The target is a DUF2294 family protein from Paenibacillaceae, possibly a single domain of it. Its site is a largely helical, hydrophobic surface with some polar and charged side chains.

Target sequence: MPMTPGKFKQEVLKHYNDINKKIFNTGVKRQDLEWVGNKLLFISINARLPLLKILDEHDPEVITRVHKVLHDRVKEELKEMLESIFDLRVAAILKDYDVMTEYSGTIVILERDVQEYLKDTPEL

Starting minibinder, 81 residues: QNDYDFDALYSALSFFQSLIDSVENESDKEELQEMYEKLAKMLEELEAASSSGSSSEAERLYPAFIRFALRLIEAALEKLQ

Computed backbone of the complex, before any changes:
Amino acid sequence: MPMTPGKFKQEVLKHYNDINKKIFNTGVKRQDLEWVGNKLLFISINARLPLLKILDEHDPEVITRVHKVLHDRVKEELKEMLESIFDLRVAAILKDYDVMTEYSGTIVILERDVQEYLKDTPEL
Amino acid sequence: QNDYDFDALYSALSFFQSLIDSVENESDKEELQEMYEKLAKMLEELEAASSSGSSSEAERLYPAFIRFALRLIEAALEKLQ
């Protein structure tokens, strides 16, 4: 897929938002993607569903476990998307979420530098 | 204060579906799906009571919905382990 760095960023973020909509039934706010070497850095604001906030007040341990499961699923879908749509090779994904500020941070570690993948992408 | 955010509550049901989709065992998925359908029906009943001005019925239904939502989540997490 022939993409400039700007187009690549735009298209990846579009799919990233779709994954969050699928799993959390809401998109992300103020999403951003940067990269350094072989690492993609996703930063976004992911509002919590109101029901999850309410349930957290009743049983915070259960909700903590829920977030772990959902974050693992986001990592799985993000890897599948990056590999199947953008032909990247993902070595690892690290993800964390700050409940108080609702910031989400995700680091995707690739097998090669991002720029090497972009040079290999056909412009056709 | 006397209103429930039904748009937010209905949108949260997709989250429960996503949690159920993470369970690998098909029999367990079917069990959780039945619970999900009951939870969704409880939300519809709560909305009907709230819309018709039956505030005492809504006040009774809301805690039941919350307790059932927690039970669904706990059941799903047990089946993921």

The binder meets the site with helices 1 and 3. All structures and outcomes here are computed, so the verdicts reflect predictions about the interface and not measured affinities. Each round is compared with the parent sequence, the best design up to that point.

## Round 1: position 12

Problem: What does Ala12 to Val do in binder helix 1?

Solution: Computed binding is about the same. Either side chain rests against target Leu51, so the added bulk finds no new partner. Ala12 stays.

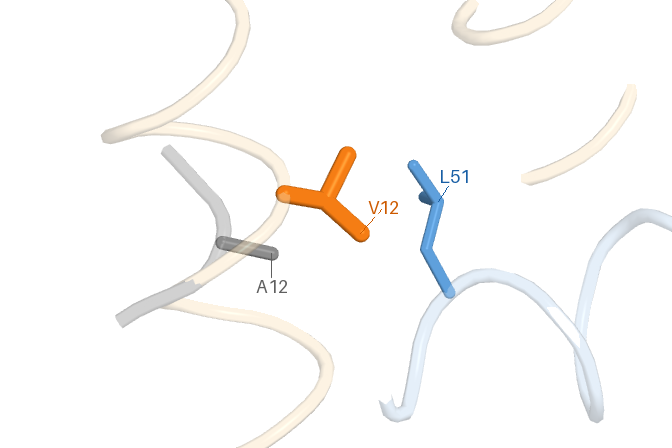
Ala12 to Val beside target Leu51, with the old binder laid onto the new pose, the old side chain gray, the new one orange and the target residue blue. Only one of the repeated predictions is pictured each time, with dashes for its possible hydrogen bonds; the text counts only contacts that most of the models share.

## Round 2: position 8

Problem: How does Ala8 to Leu, also in helix 1, fare?

Solution: It draws level in the prediction. Leucine keeps alanine's contact with target Pro50 and reaches Ile54 too, without evident benefit. Ala8 stays.

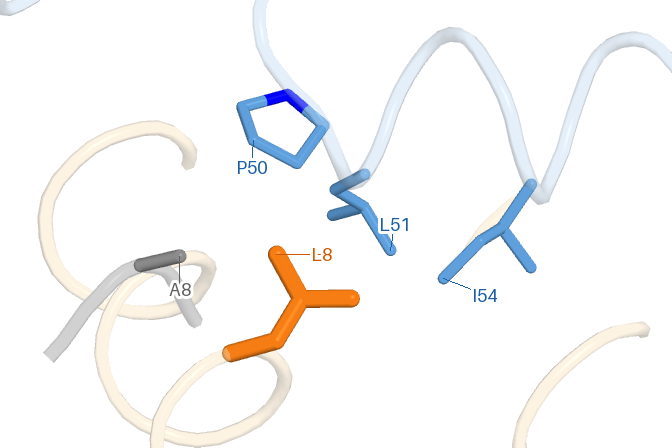
Ala8 to Leu with target Pro50, Leu51 and Ile54.

## Round 3: position 80

Problem: What follows from Leu80 to Trp in binder helix 3?

Solution: Predicted binding hardly moves. Leucine has no consistent partner, while tryptophan lies against target Val69 and Leu70. More contact is not automatically an improvement, and Leu80 stays.

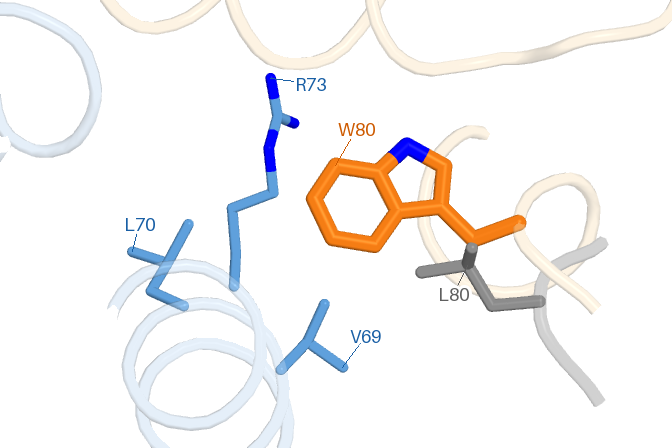
Leu80 to Trp with target Val69, Leu70 and Arg73.

## Round 4: positions 9, 69 and 74

Problem: What happens when the binder takes Leu9 to Asn, Ala69 to Val and Glu74 to Asp?

Solution: The prediction is essentially unchanged, and the parent sequence stands. Position 9 still only grazes target Leu51. In helix 3, Val69 sits more fully against target Leu55, and Asp74 exchanges contact with target Val62 for a salt bridge to Arg65. These effects may be small or may cancel.

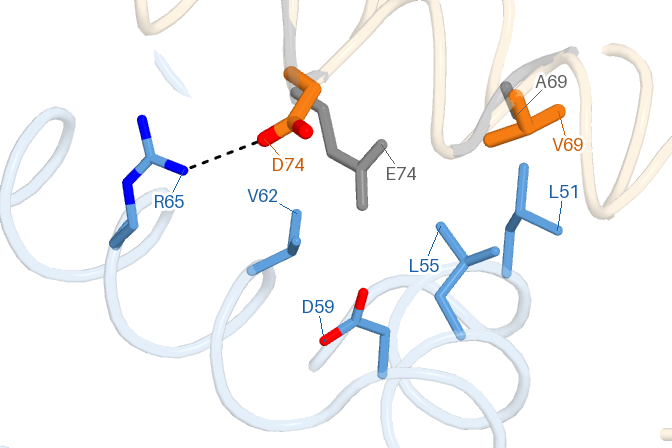
Glu74 to Asp and Ala69 to Val with target Leu55, Val62 and Arg65.

## Round 5: positions 19 and 77

Problem: How does the binder respond to Leu19 to Ile with Leu77 to Trp?

Solution: Computed binding goes down, and both are dropped. In the parent sequence, Leu19 brushes target Arg73 and Leu77 rests on target Val66. The variant cannot be placed reliably, so its contacts are unknown. Tryptophan may be too bulky here, but either substitution could be responsible.

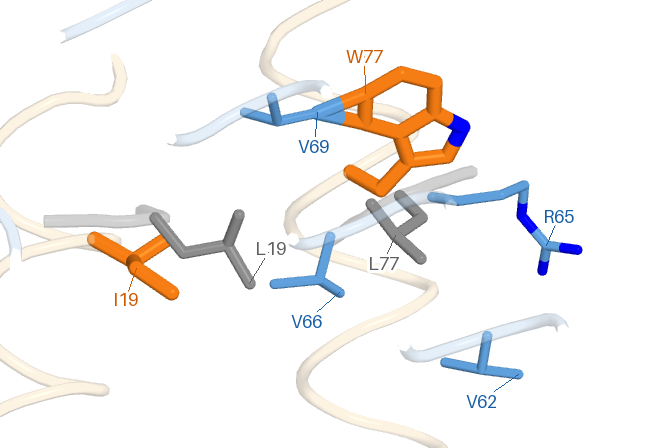
Leu77 to Trp and Leu19 to Ile with target Val62, Arg65, Val66 and Val69.

## Round 6: positions 12 and 77

Problem: What about Ala12 to Trp with Leu77 to Arg?

Solution: The variant is a poorer predicted binder and is set aside. Ala12 and Leu77 originally meet target Leu51 and Val66 respectively, but the new arrangement is uncertain. Crowding at position 12 or a charge against a nonpolar surface at 77 could explain the loss.

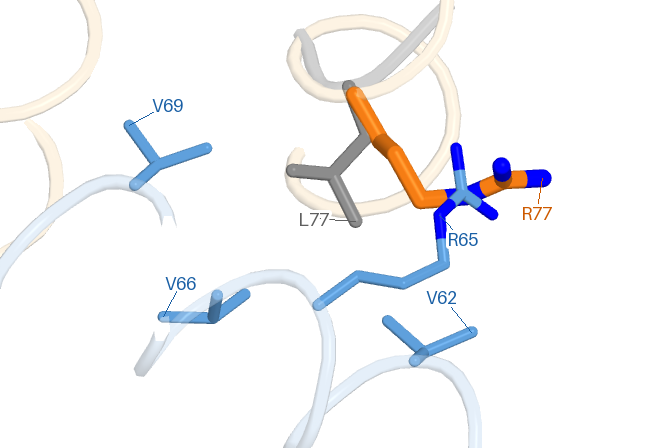
Leu77 to Arg, with the variant laid onto the earlier pose, near target Val62, Arg65, Val66 and Val69.

## Round 7: position 22

Problem: What does Ser22 to Thr do in helix 1?

Solution: Computed binding holds steady. Serine only skims target Arg73, whereas threonine hydrogen-bonds to it. Such a bond may gain little over bonding to water. Ser22 stays.

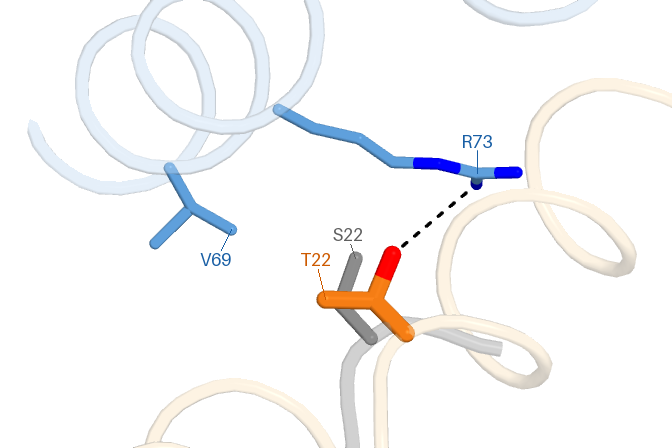
Ser22 to Thr with target Val69 and Arg73.

## Round 8: position 73

Problem: How does Ile73 to Leu in binder helix 3 fare?

Solution: Computed binding goes up, and Leu73 enters the parent sequence. Isoleucine makes only glancing contact with target Leu55, Val62 and Val66, while leucine settles against Val66. The side chains are isomers, so moving the branch away from the backbone probably improves the fit.

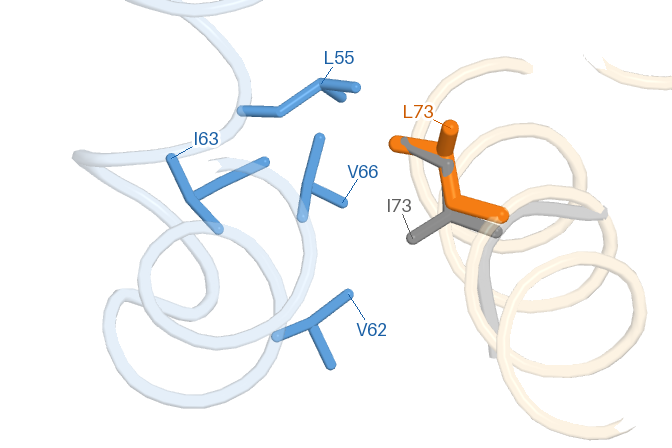
Ile73 to Leu with target Leu55, Val62, Ile63 and Val66.

## Round 9: positions 11, 18 and 22

Problem: What follows from Ser11 to Glu, Ser18 to Asn and Ser22 to Trp along helix 1?

Solution: The trio comes out ahead in the prediction and is carried forward. Glu11 lightly touches target Asn25 and Leu49, where serine had no regular partner. Asn18 turns a faint contact with target Lys22 into hydrogen bonds to its backbone and to Asn25.

Ser22, which in this parent's model bonds to target Arg73, gives way to a broad ring against target Ile23, Leu70 and Arg73. Binder Gln81 loses contact with target Val69. The new bonds and nonpolar burial plausibly help, but their contributions cannot be separated.

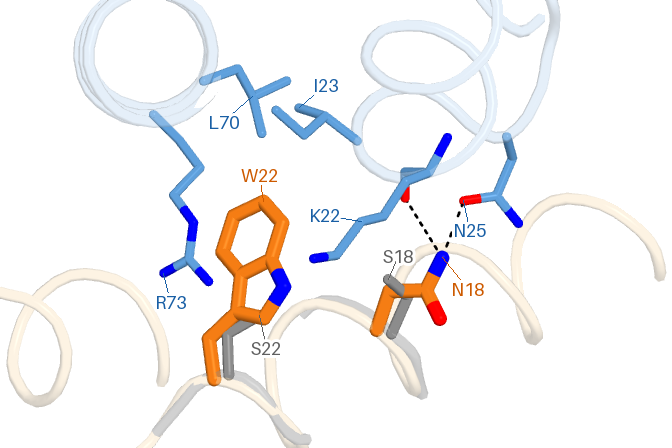
Ser22 to Trp and Ser18 to Asn with target Lys22, Ile23, Asn25, Leu70 and Arg73.

## Round 10: positions 15 and 22

Problem: What is the effect of Phe15 to Pro with Trp22 to Phe?

Solution: The pair is predicted to destabilize the complex and is not kept. Pro15 retains target Leu49 but loses Leu52 and Leu70. Phe22 retains target Arg73 but trades Ile23 and Leu70 for Val69. Binder Asn18 loses its bond to target Asn25 and gains one to the Ile23 backbone. Proline may distort helix 1, though the smaller ring at 22 could also matter.

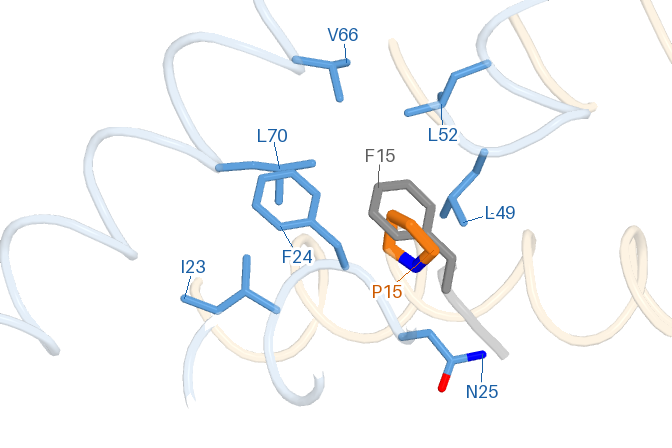
Phe15 to Pro with target residues including Leu49, Leu52 and Leu70.

## Round 11: position 66

Problem: What does Ile66 to Ser do in helix 3?

Solution: The prediction is about even, so Ile66 stays. Packing against target Leu55 and His58 is replaced by hydrogen bonds to His58 and the Ile54 backbone, and contacts shift elsewhere. The polar bonds may offset the lost packing.

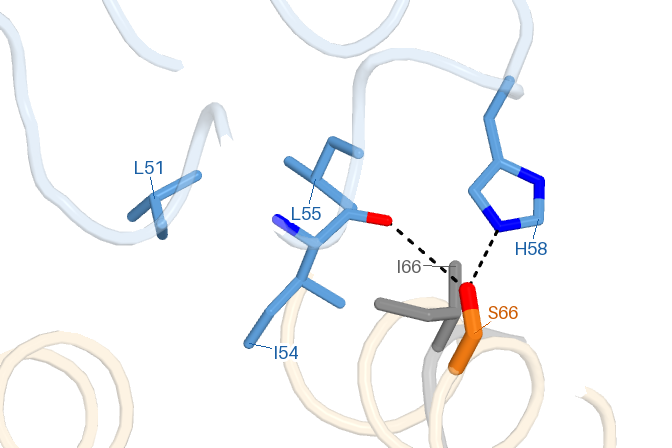
Ile66 to Ser with target Leu51, Ile54, Leu55 and His58.

## Round 12: position 77

Problem: How does Leu77 to Val in helix 3 fare?

Solution: It gives a better predicted binder, which becomes the parent sequence. Both side chains lie against target Arg65, Val66 and Val69, so the contacts do not explain the gain. The smaller valine may simply fit more easily.

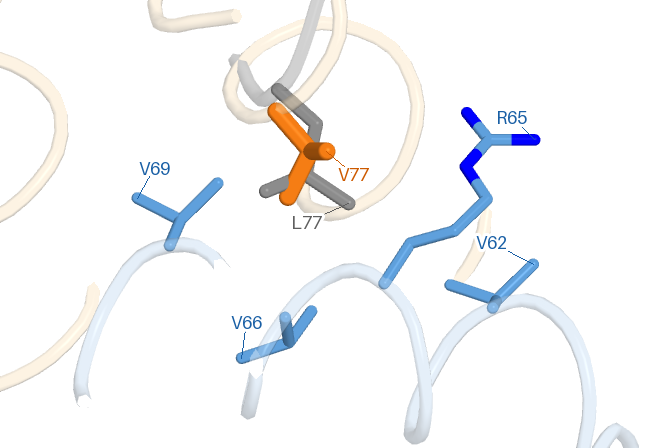
Leu77 to Val with target Val62, Arg65, Val66 and Val69.

## Round 13: positions 14, 18 and 80

Problem: What happens with Ser14 to Tyr, Asn18 to Tyr and Leu80 to Tyr?

Solution: Computed binding goes down sharply, and none is kept. Positions 14 and 18 both lose their hydrogen bonds to target Asn25, although Tyr18 still bonds to the target's Lys22 backbone. Position 80 remains against target Val69, while binder Glu11 and Val77 lose target Leu49 and Arg65 respectively. Large rings may suit the polar patch at Asn25 poorly, though no substitution is tested alone.

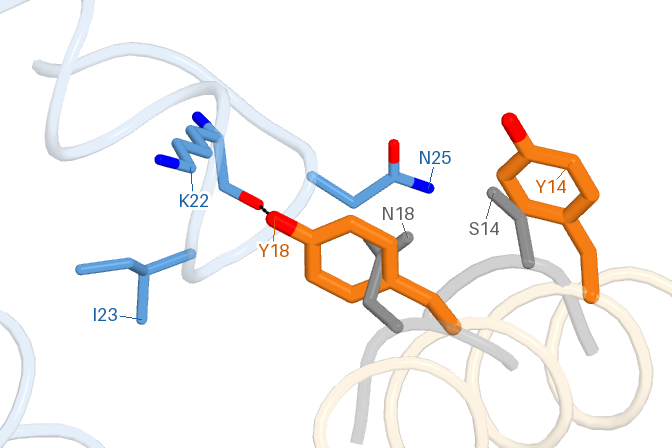
Asn18 to Tyr and Ser14 to Tyr with target Lys22, Ile23 and Asn25.

## Round 14: positions 22 and 70

Problem: How does the binder respond to Trp22 to Gln with Leu70 to Phe?

Solution: It comes out behind in the prediction, so the parent sequence stands. Gln22 replaces tryptophan's packing with hydrogen bonds to target Arg73 and the Ile23 backbone. Phe70 keeps target Leu55 and Val62, loses Asp59, and adds His58 and Ile63. Contacts early in helix 1 also rearrange. Losing tryptophan is a plausible cost, but Phe70 may contribute.

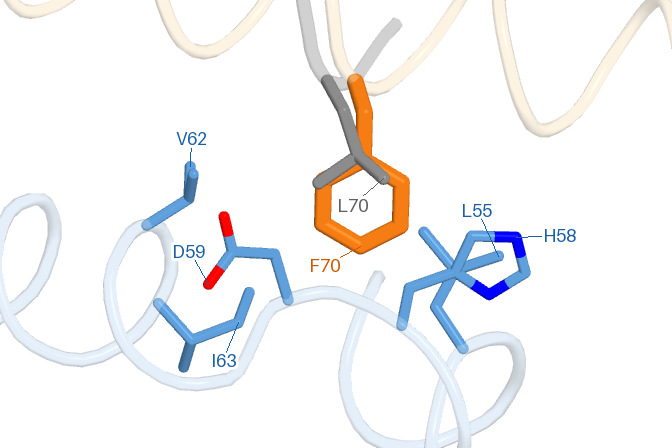
Binder Leu70 to Phe with target Leu55, His58, Asp59, Val62 and Ile63.

## Round 15: position 81

Problem: What does Gln81 to Lys do at the binder's C-terminus?

Solution: Computed binding goes down, and Gln81 stays. Glutamine brushes target Arg65 and Val69, whereas lysine holds no lasting contact. So faint a contact explains little, though repulsion from Arg65 is possible.

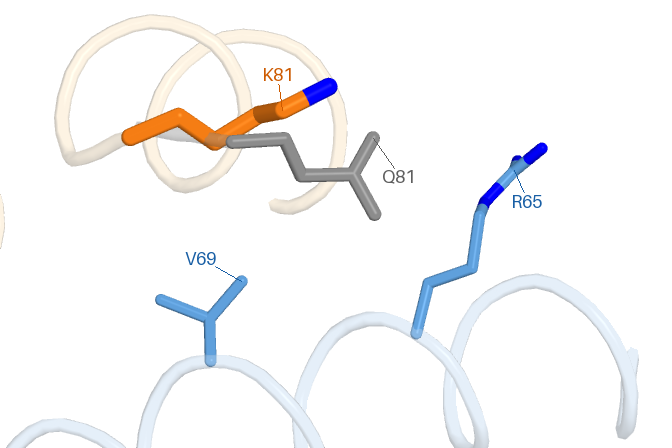
Gln81 to Lys with target Arg65 and Val69.

## Round 16: position 62

Problem: What follows from Tyr62 to Arg in binder helix 3?

Solution: Predicted binding is much the same, and Tyr62 stays. Tyrosine only grazes target Ile54 and arginine finds no stable partner, suggesting a peripheral position despite some shifted contacts elsewhere.

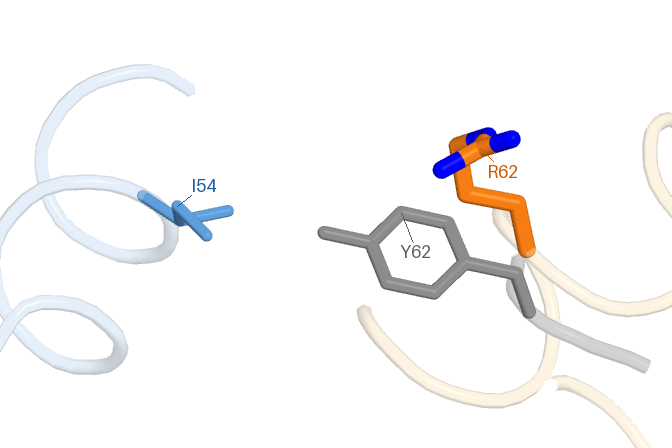
Tyr62 to Arg with target Ile54.

## Round 17: position 9

Problem: How does Leu9 to Val in helix 1 fare?

Solution: The designs roughly tie in the prediction. Either side chain just reaches target Leu51, and a new contact between binder Phe15 and target Phe24 brings no evident gain. Leu9 stays.

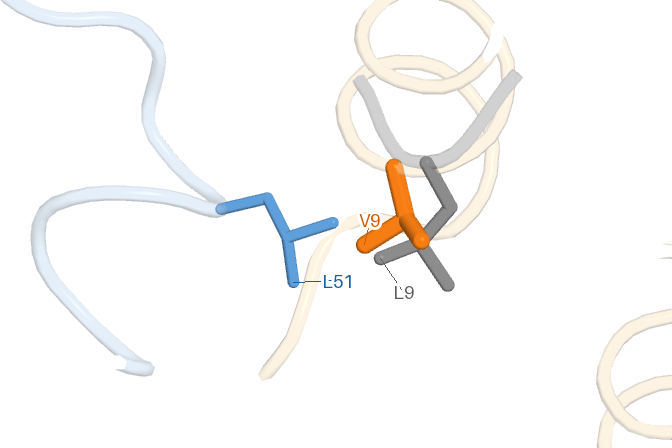
Leu9 to Val with target Leu51.

## Round 18: positions 14 and 15

Problem: What is the effect of Ser14 to Asp with Phe15 to Leu?

Solution: The pair is predicted to stabilize the complex and is kept. Asp14 gives up serine's hydrogen bond to target Asn25. Leu15 keeps target Leu49, Leu52 and Leu70 and exchanges Asn25 for Phe24. Leucine may fit this nonpolar cluster better, but the gain belongs to the pair.

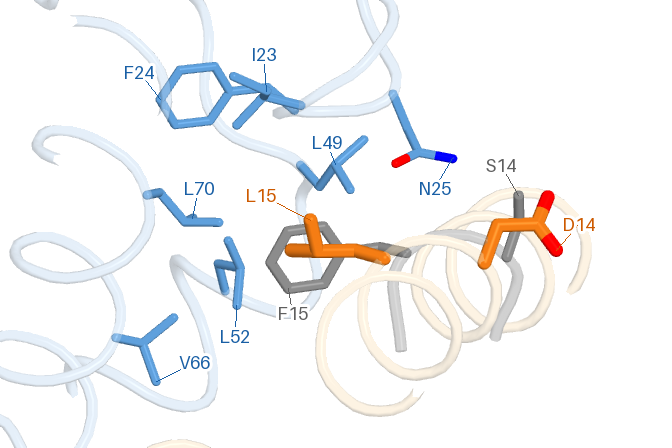
Phe15 to Leu and Ser14 to Asp with target Phe24, Asn25, Leu49, Leu52 and Leu70.

## What the predictions favor

Round 18 gives the best design, a far better predicted binder than the start, with a confidently modelled interface. It carries Glu11, Asp14, Leu15, Asn18, Trp22, Leu73 and Val77.

Final sequence: QNDYDFDALYEALDLFQNLIDWVENESDKEELQEMYEKLAKMLEELEAASSSGSSSEAERLYPAFIRFALRLLEAAVEKLQ

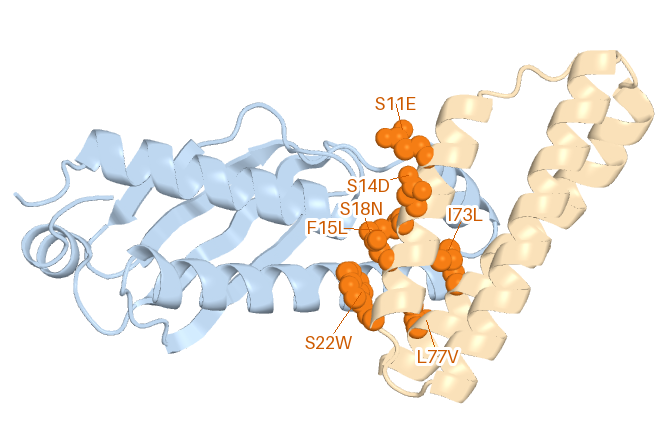
The final complex, with the target pale blue, the binder pale orange and side chains that differ from the start as orange spheres.

On binder helix 1, the predictions favor leucine at 15 against target Phe24, Leu49, Leu52 and Leu70, a compact hydrogen-bonding residue at 18 for target Lys22 and Asn25, and tryptophan at 22 across target Ile23, Val69, Leu70 and Arg73. Each of these preferences is inferred from combined substitutions.

On helix 3, single substitutions support leucine at 73 and valine at 77, aliphatic side chains that meet target Val66. Binder Ile66, Ala69 and Leu70 cover target Leu55, although serine is tolerated at 66. Binder Glu74 and Gln81 give target Arg65 a salt bridge and a hydrogen bond.

The predictions disfavor lysine at 81, as well as the combinations containing proline at 15, tyrosines at 14, 18 and 80, phenylalanine or glutamine at 22, or tryptophan or arginine at 77. Bulk added alone at 8, 12 or 80 brings no computed gain, so this target appears to reward well-fitted side chains more than larger ones.